# Designing a nanobody against the ferric uptake regulation protein

The target is the bacterial ferric uptake regulation protein.

Target sequence: MKRRLSEKNAAARLIRAGLDATSHRVRVLMAAANTESPRSAPEILTAVGGSGEINRVTVYRILDLLVERRILNRLDLGEKSQRFCLRDQESTPEHAHLHCIHCDRYLCLAALPVDRAALDGLDLAVKHVDIRLEGVCPECRPEK

Starting nanobody, numbered sequentially: EVQLVESGGGLVQAGGSLRLSCVASGITKLSGFMAWYRQPPGNERDWVATILGSKTYYADSVKGRFTVSRDNAKNTLYLQMNSLEPEDTATYYCWDTLRQIWGQGTLVTVSS

Co-folded model of the target and the binder:
Amino acid sequence: MKRRLSEKNAAARLIRAGLDATSHRVRVLMAAANTESPRSAPEILTAVGGSGEINRVTVYRILDLLVERRILNRLDLGEKSQRFCLRDQESTPEHAHLHCIHCDRYLCLAALPVDRAALDGLDLAVKHVDIRLEGVCPECRPEK
Amino acid sequence: EVQLVESGGGLVQAGGSLRLSCVASGITKLSGFMAWYRQPPGNERDWVATILGSKTYYADSVKGRFTVSRDNAKNTLYLQMNSLEPEDTATYYCWDTLRQIWGQGTLVTVSS
């Protein structure tokens, strides 16, 4: 079952972040959020296709804005195009992504807790935590 | 085919308790990384609790009232909900993080 973000909830996210909830921003946000796995910018561009055409430059600009405002996570995957997924609502749990080195899939490991007490010991003002895992997904592992 | 099926939802008065169950079928053992989420009517799905191995973690809004546990022999994840409030009204979903599988959901309605 896909995670679902309605137009109303997408607009609420934008407004909470201090942004106007324009049709283009709502559609790009929904295309990035309503998926089983993180989407690349080209995949998002394809998903927003339809009667209200949004050009490529506008989609990329909106994606940058949504990352800047902490609505989306951007996954920097080296040589591959960046992928995007919806941030969980404020603070906890942190979001982790597994890249399967066998099938090349990206799994969203939502609800991964981070030990905040350990981070407080660093005496830093930690703004957010991104967790990237590289390994073998359950489908590619032999059943044990 | 792997499936998660939640049960135990229903109507309960404020201050009451419910125990939700999530039974995994089509697999031989429950994932070590599972969570409960809830979706209030008209709102986004919110995180409630996580179980990771032997450790449990809770959203601030439910700490002290909700307890997640598992029974590996029955392939079942539980959510014990005590001191329920009307704000706890939602469809509750079980999430297998490693397999990326949601259950179908069970509705909990808390009346004042």
């Amino acid at each position: 079952m896909k995670r679902r973000l309605s137009e109303k909830n997408a607009a609420a996210r934008l407004i909470r972040a201090g942004l106007d909830a324009t049709s283009h921003r709502v559609r790009v946000l929904m295309a990035a959020a309503n998926t089983e796995s993180p989407r690349s910018a080209p995949e998002i561009l394809t998903a927003v296709g339809g009667s209200g055409e949004i050009n490529r430059v506008t989609v990329y600009r909106i994606l940058d804005l949504l990352v800047e405002r902490r609505i989306l996570n951007r996954l920097d995957l080296g040589e591959k195009s960046q992928r995007f997924c919806l941030r969980d609502q404020e603070s906890t749990p942190e979001h982790a992504h597994l890249h399967c080195i066998h099938c090349d899939r990206y799994l969203c490991l939502a609800a991964l807790p981070v030990d905040r007490a350990a981070l407080d010991g660093l005496d830093l003002a930690v703004k957010h935590v991104d967790i990237r895992l590289e390994g073998v997904c359950p489908e590619c592992r032999p059943e044990k | 085919e792997v499936q998660l099926v939640e049960s135990g939802g229903g109507l309960v008065q404020a201050g009451g308790s419910l125990r939700l169950s999530c039974v995994a079928s089509g697999i031989t053992k429950l994932s070590g990384f599972m969570a409960w989420y809830r979706q209030p009517p008209g709102n986004e799905r919110d995180w409630v609790a996580t179980i990771l191995g032997s450790k449990t973690y809770y959203a601030d809004s439910v700490k002290g009232r909700f307890t997640v546990s598992r029974d590996n022999a029955k392939n079942t994840l539980y959510l014990q909900m005590n001191s329920l409030e009307p704000e706890d009204t939602a469809t509750y979903y079980c999430w297998d993080t490693l397999r990326q599988i949601w259950g179908q959901g069970t509705l909990v309605t808390v009346s004042s």

All structures and outcomes here are computed predictions, with nothing measured in a laboratory.

## Leu52→Tyr and Trp95→Tyr

What happens when tyrosines replace the binder's Leu52, which rests on target Pro113 from CDR2, and Trp95 in CDR3, which has no steady contact?

Predicted affinity is about the same, so the starting nanobody remains the working design. Tyr52 reaches target Leu112 as well as Pro113, apparently to little benefit, and Tyr95 finds no lasting partner.

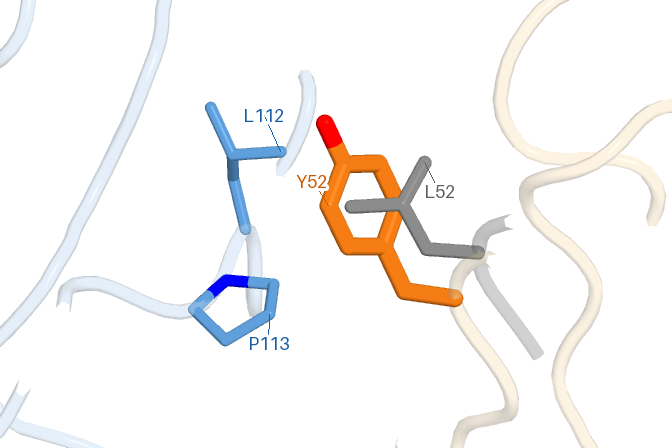
Leu52→Tyr beside target Leu112 and Pro113, with the old side chain gray, the new one orange and target residues blue. Throughout, dashed lines are the polar contacts of just the one model drawn; the text counts only contacts that most of the models share.

## Phe33→Val and Thr97→Val

Binder Phe33 in CDR1 lies against target Ala111 and Leu112, and Thr97 in CDR3 against target Leu109. What if both become valine?

The modelled interface improves, and both substitutions are carried forward. Val33 keeps target Leu112, Val97 grazes the stretch from Leu109 to Leu112, and binder Thr50 now meets target Pro113. Trading threonine's hydroxyl for a methyl may suit this nonpolar stretch, though either valine could be responsible.

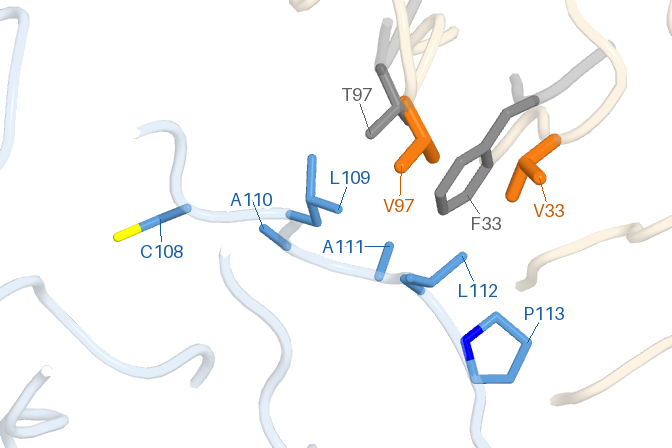
Phe33→Val and Thr97→Val with target residues Cys108 through Pro113.

## Thr56→Ile

Does isoleucine make a difference at the binder's Thr56, a CDR2 residue with no steady hold on the target?

Predicted affinity is lower, and threonine stays. Ile56 makes no stable contact either, while binder Val33 loses target Leu112. The effect may be indirect, perhaps through the shape of CDR2.

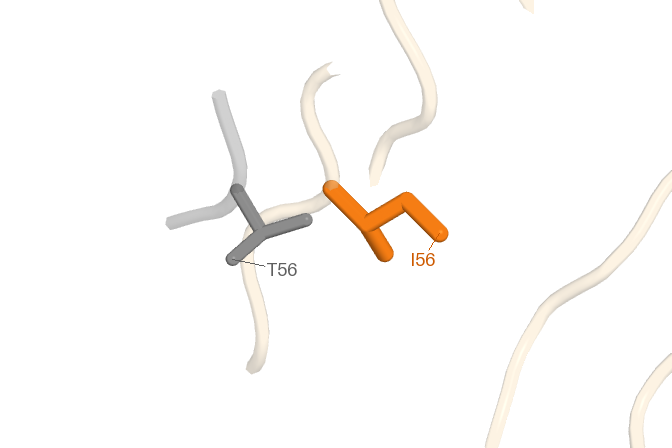
Thr56→Ile, with no target residue near enough to draw.

## Leu52→Phe and Arg99→Asn

Binder Leu52 touches target Pro113, while Arg99 in CDR3 has no consistent partner. How do phenylalanine and asparagine fare in their places?

The candidate is roughly level with the working design in predicted affinity and is set aside. Phe52 sits on the same proline, and Asn99 only brushes target Pro138 and Arg141, probably too lightly to matter.

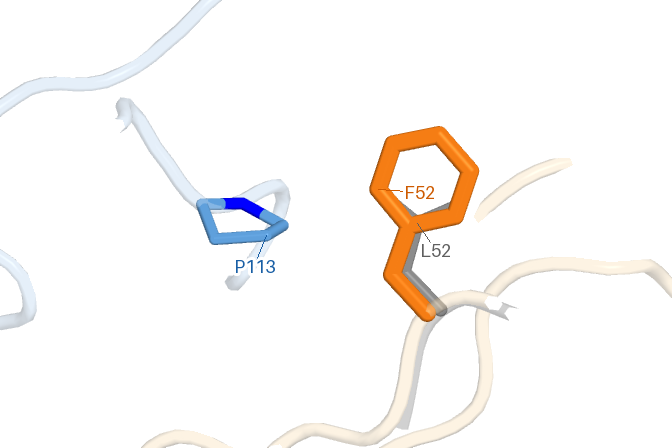
Leu52→Phe next to target Pro113.

## Phe, Tyr and His substitutions: Val33→Tyr, Leu52→Phe, Tyr57→His and Gln100→Tyr

Binder Val33 touches target Leu112, and Leu52 and Tyr57 in CDR2 touch target Pro113. Gln100 in CDR3 lies on target Leu107 and hydrogen-bonds to the Cys108 backbone. What comes of making them tyrosine, phenylalanine, histidine and tyrosine, respectively?

Predicted affinity is higher, and all four enter the working design. In a shifted pose, Tyr33 contacts target Leu109, Ala110 and Leu112 and hydrogen-bonds to the Ala110 backbone. Phe52 covers target Leu112 and Pro113. His57 hydrogen-bonds to target Glu94 and meets Ala111 and Pro113, while Tyr100 keeps glutamine's contacts. Tyrosine's ring and hydroxyl plausibly suit a strand offering both nonpolar side chains and backbone partners, but no single substitution can take the credit.

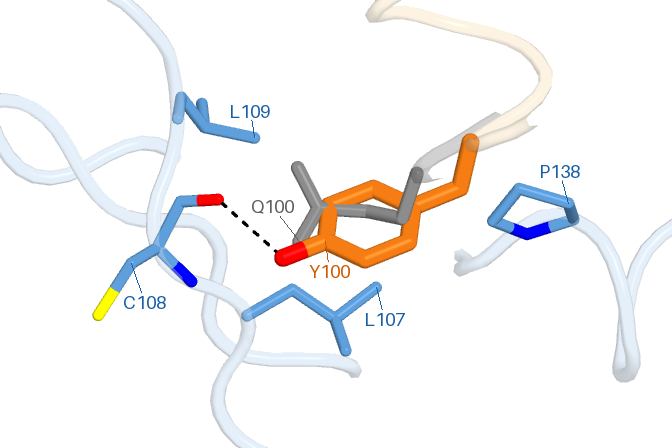
Gln100→Tyr with target Leu107, Cys108, Leu109 and Pro138.

## Leu30→Ile and Arg99→Asn

The binder's Leu30 in CDR1 has no steady contact, and its Arg99 now just grazes target Pro138. What do isoleucine at 30 and asparagine at 99 bring?

The modelled interface improves, so both are kept. Asn99 hydrogen-bonds to target Arg141, while Ile30 stays unengaged. In the binder's framework, Tyr37 gains a hydrogen bond to the backbone of target Ala111, and Glu44 a salt bridge to target Arg16. A neutral amide probably suits Arg141 better than another positive charge does. Asn99 brought no gain in an earlier candidate, however, so the shifted pose or Ile30 may matter too.

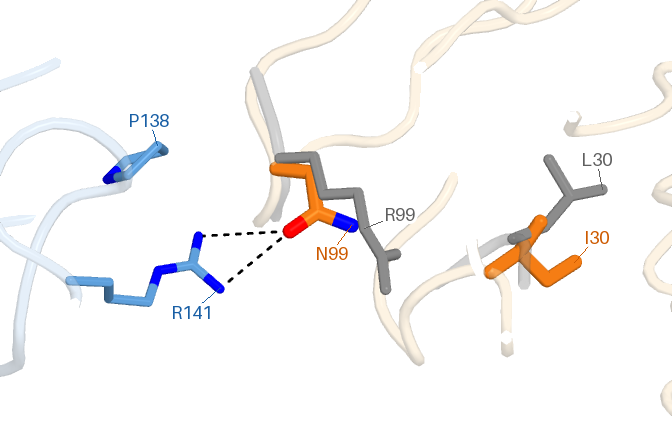
Arg99→Asn and Leu30→Ile, shown with target Pro138 and Arg141.

## Tyr100→Trp

Binder Tyr100 now lies against target Glu36, Leu107 and Leu109 and hydrogen-bonds to the Cys108 backbone. How does tryptophan compare?

Predicted affinity hardly moves, and tyrosine is retained. Trp100 adds contact with target Pro138 but gives up the backbone bond, and the two changes may cancel.

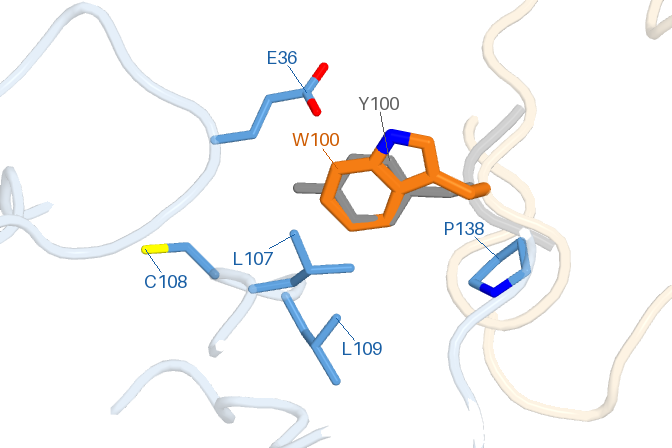
Tyr100→Trp among target Glu36, Leu107, Cys108, Leu109 and Pro138.

## Met34→Leu

What does leucine do in place of the binder's Met34, a CDR1 residue without a steady target contact?

It gives higher predicted affinity and joins the working design. Leu34 has no stable contact either. Elsewhere, binder Asp46 gains a hydrogen bond to target Thr92 and is no longer close to the like-charged target Glu90. Position 34 usually faces a nanobody's core, so altered internal packing may adjust the fit.

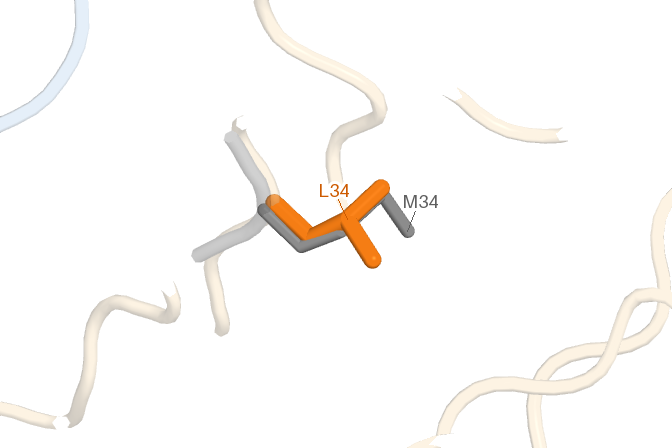
Met34→Leu, with no target residue within drawing range.

## Tyr33→Phe and Tyr100→Gln

Binder Tyr33 touches target Leu109, Ala110 and Leu133, binder Tyr100 touches target Glu36, Leu107 and Leu109, and each hydrogen-bonds to the target backbone. What if they become phenylalanine and glutamine?

The modelled interface deteriorates sharply, and both tyrosines stay. Phe33 meets target Leu109 and Leu112 but has no hydroxyl to bond with Ala110. Gln100 keeps its backbone bond and target Leu107, yet loses Glu36 and Leu109. Both substitutions probably contribute.

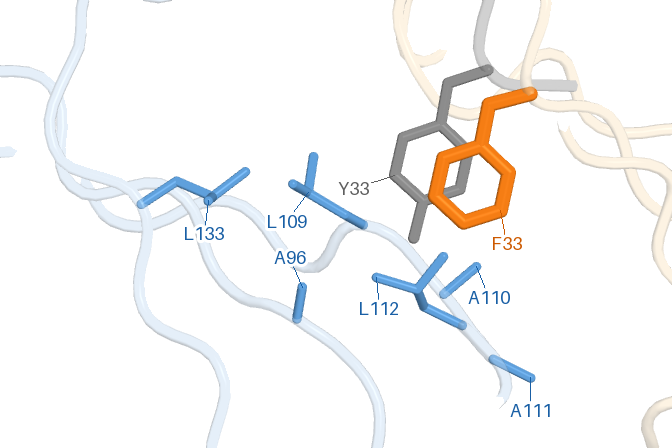
Tyr33→Phe with target Ala96, Leu109 through Leu112, and Leu133.

## Leu98→Glu and Asn99→Phe

In CDR3, the backbone of Leu98 hydrogen-bonds to target Arg141, as does Asn99. What follows from glutamate at 98 and phenylalanine at 99?

Predicted affinity is far lower, and the candidate is dropped. It cannot be placed reliably on the target, so no contacts explain the result. Glutamate might seem a natural partner for arginine, but any such attraction appears insufficient in this pair.

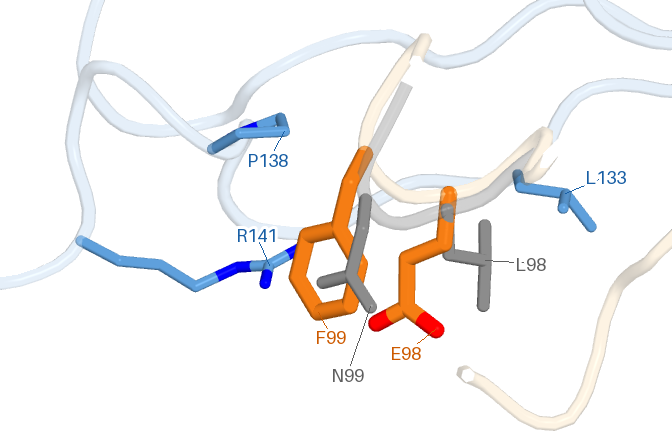
Leu98→Glu and Asn99→Phe laid onto the working design's pose, with target Leu133, Pro138 and Arg141.

## Tyr33→Leu and Val97→Ile

The binder's Tyr33 and Val97 share target Leu109 and Ala110, with the tyrosine also reaching Leu133 and bonding to the Ala110 backbone. How do leucine at 33 and isoleucine at 97 perform?

The modelled interface deteriorates greatly, and neither is kept. The pose moves, with Leu33 on target Leu109 and Leu112 and Ile97 on valine's former partners. Binder positions 33 and 37 both lose their hydrogen bonds to the target backbone, which nonpolar contact alone seems unable to replace.

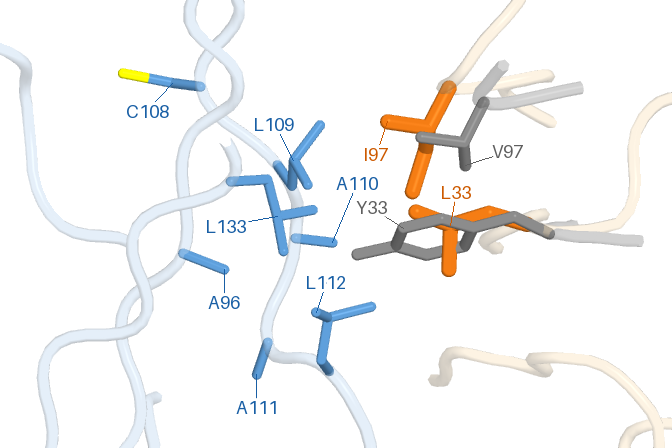
Tyr33→Leu and Val97→Ile with target Ala96, Cys108 through Leu112, and Leu133.

## Thr28→Ser

Binder Thr28 in CDR1 makes no lasting target contact. Does trimming it to serine matter?

Predicted affinity is lower, so threonine remains. Ser28 is likewise unengaged, but binder Tyr33 loses target Leu133, and binder Glu44 loses its salt bridge to target Arg16. The contacts do not show how the effect travels.

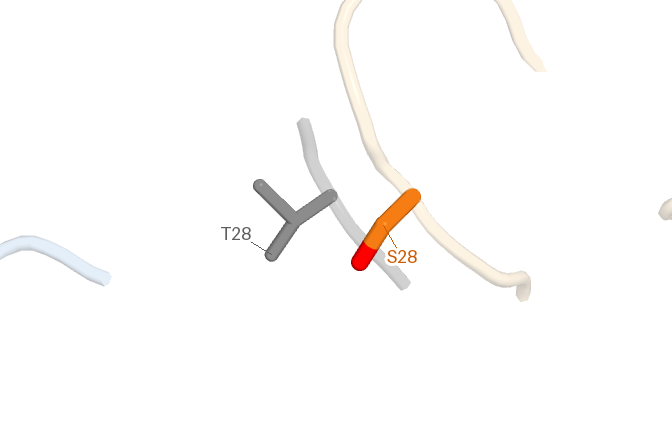
Thr28→Ser, with no target residue close enough to show.

## Tyr33→Asn, Phe52→Leu, Val97→Leu and Leu98→Arg

Binder Tyr33 and Val97 hold target Leu109 and Ala110, Phe52 rests on target Leu112, and the Leu98 backbone bonds to target Arg141. What happens with asparagine at 33, leucines at 52 and 97, and arginine at 98?

Much lower predicted affinity leaves the working design as it is. No dependable pose emerges. Losing two rings and placing a positive charge near target Arg141 are both possible causes.

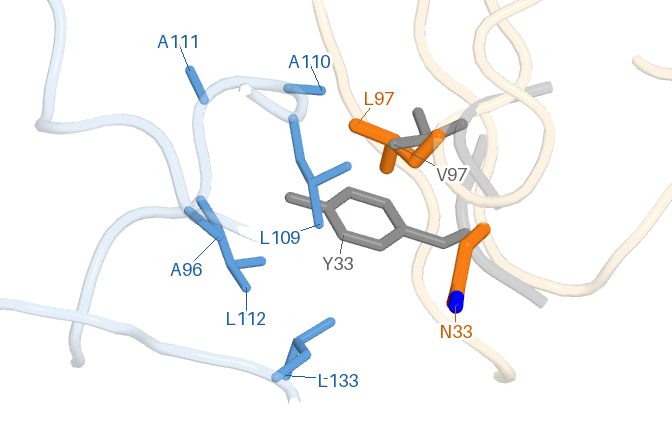
Tyr33→Asn and Val97→Leu overlaid on the working design's pose, with target Ala96, Leu109 through Leu112, and Leu133.

## Tyr33→Asn and Phe52→Leu

What if the only changes are asparagine for binder Tyr33, on target Leu109, Ala110 and Leu133, and leucine for binder Phe52, on target Leu112?

Again the modelled interface deteriorates severely, with no trustworthy pose, and the candidate is discarded. This pair is damaging even with CDR3 intact. Asparagine is the likelier cause, being probably too short and polar to do tyrosine's job, though it is not tested alone.

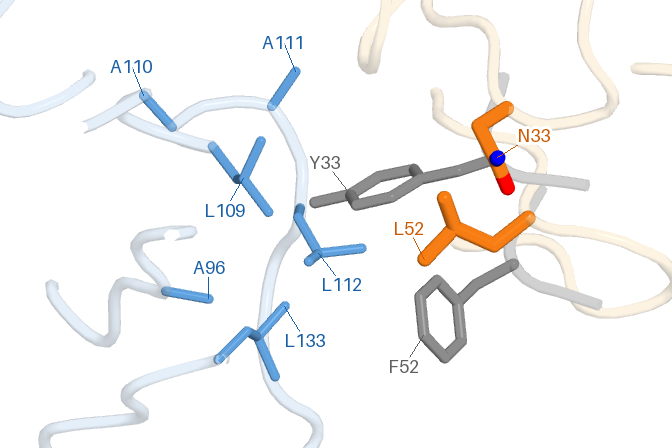
Tyr33→Asn and Phe52→Leu with target Ala96, Leu109 through Leu112, and Leu133.

## Asn99→Ile

Binder Asn99 hydrogen-bonds to target Arg141. What is the effect of isoleucine there?

Predicted affinity is far lower, and asparagine stays. Ile99 finds no steady partner and the binder shifts, its Tyr33 losing target Leu133 and its Tyr37 the bond to target Ala111. A hydrocarbon side chain cannot accept arginine's hydrogen bond, which suggests that this link helps hold the pose.

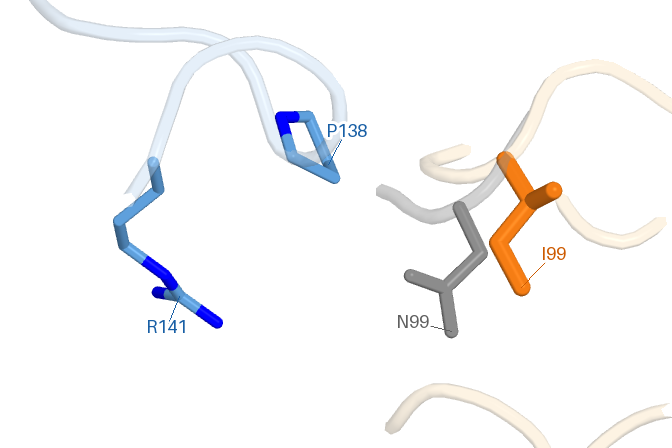
Asn99→Ile near target Pro138 and Arg141.

## Val97→Ile

Binder Val97 sits against target Leu109 and Ala110. How does isoleucine, one carbon larger, fare on its own?

The modelled interface deteriorates steeply, so valine is retained. Ile97 touches the same residues, but binder Tyr33 trades target Ala110 and Leu133 for Leu112, and binder Tyr37 loses its backbone bond. The extra bulk seems to displace neighbouring contacts, and could account for much of the earlier loss alongside Leu33.

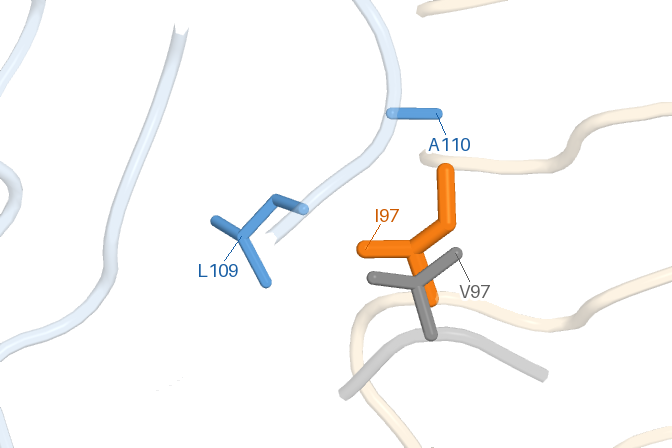
Val97→Ile against target Leu109 and Ala110.

## Tyr33→Phe and Tyr100→Trp

The binder's Tyr33 and Tyr100 both touch target Leu109 and bond to the backbone of target Ala110 and Cys108, respectively. What results from phenylalanine at 33 and tryptophan at 100?

Predicted affinity is lower, and neither is adopted. Phe33 keeps tyrosine's packing and adds target Leu112, and Trp100 extends to target Pro138, but both backbone bonds vanish. Since Trp100 was neutral earlier, the missing hydroxyl at 33 is the likelier cost. The loss is milder than with Phe33 and Gln100, which argues for a ring at 100.

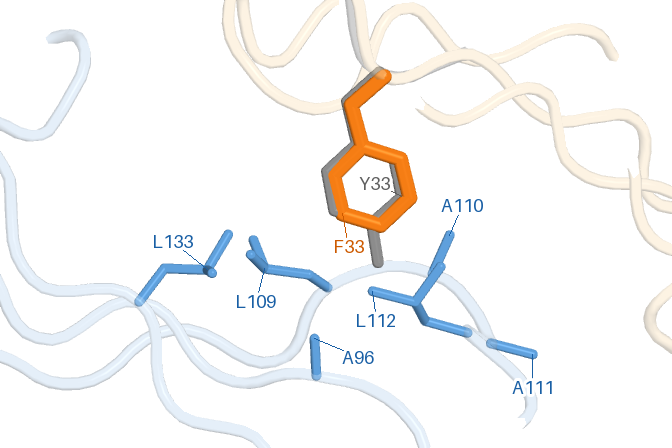
Tyr33→Phe amid target Ala96, Leu109 through Leu112, and Leu133.

## Tyr33→Phe, Phe52→Leu, Asn99→Arg and Tyr100→Gln

Binder Tyr33 and Tyr100 grip the target strand from Leu107 to Ala110, Phe52 touches target Leu112, and Asn99 bonds to target Arg141. What if all four return to their starting residues?

The modelled interface deteriorates heavily, and the working design stands. In a shifted pose, Phe33 meets target Leu109 and Leu112, Leu52 target Pro113, and Gln100 only target Leu107, while Arg99 has no steady partner. Losing the hydrogen bonds at 33, 99 and 100 together is a likely reason.

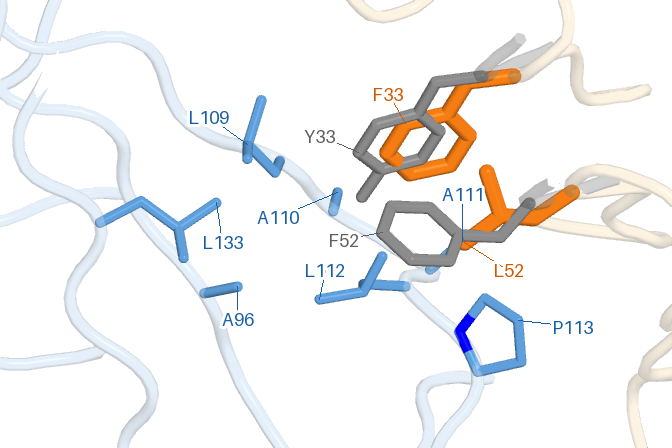
Tyr33→Phe and Phe52→Leu with target Ala96, Leu109 through Pro113, and Leu133.

## The final design and what the target favors

The best design overall carries Leu30→Ile, Phe33→Tyr, Met34→Leu, Leu52→Phe, Tyr57→His, Thr97→Val, Arg99→Asn and Gln100→Tyr. Its interface is modelled with confidence, and its predicted affinity is far higher than the starting nanobody's.

Final sequence: EVQLVESGGGLVQAGGSLRLSCVASGITKISGYLAWYRQPPGNERDWVATIFGSKTHYADSVKGRFTVSRDNAKNTLYLQMNSLEPEDTATYYCWDVLNYIWGQGTLVTVSS

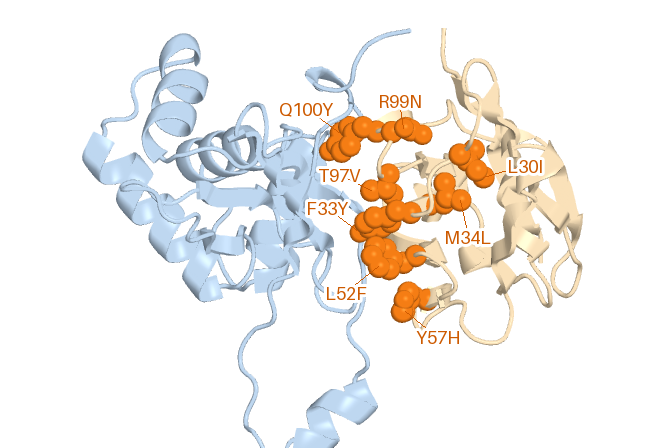
The final complex, with the target pale blue, the binder pale orange and side chains that differ from the start as orange spheres.

The predictions favor a binder that covers the target's nonpolar stretch from Leu107 to Pro113 while hydrogen-bonding to its backbone. On the binder, that means tyrosine at 33, an aromatic ring at 100, a compact valine at 97, and asparagine at 99 to meet target Arg141.

Binder Tyr37 and Thr50 bond to the backbone of target Ala111, and Trp47, Phe52, His57 and Trp95 add packing, with position 52 appearing fairly tolerant. Binder Glu44 pairs with target Arg13 and Arg16.

The predictions disfavor removing the ring or hydroxyl at 33, enlarging 97, or making 99 hydrophobic. They also favor Thr28, Leu34 and Thr56, so even binder positions without steady target contacts need care.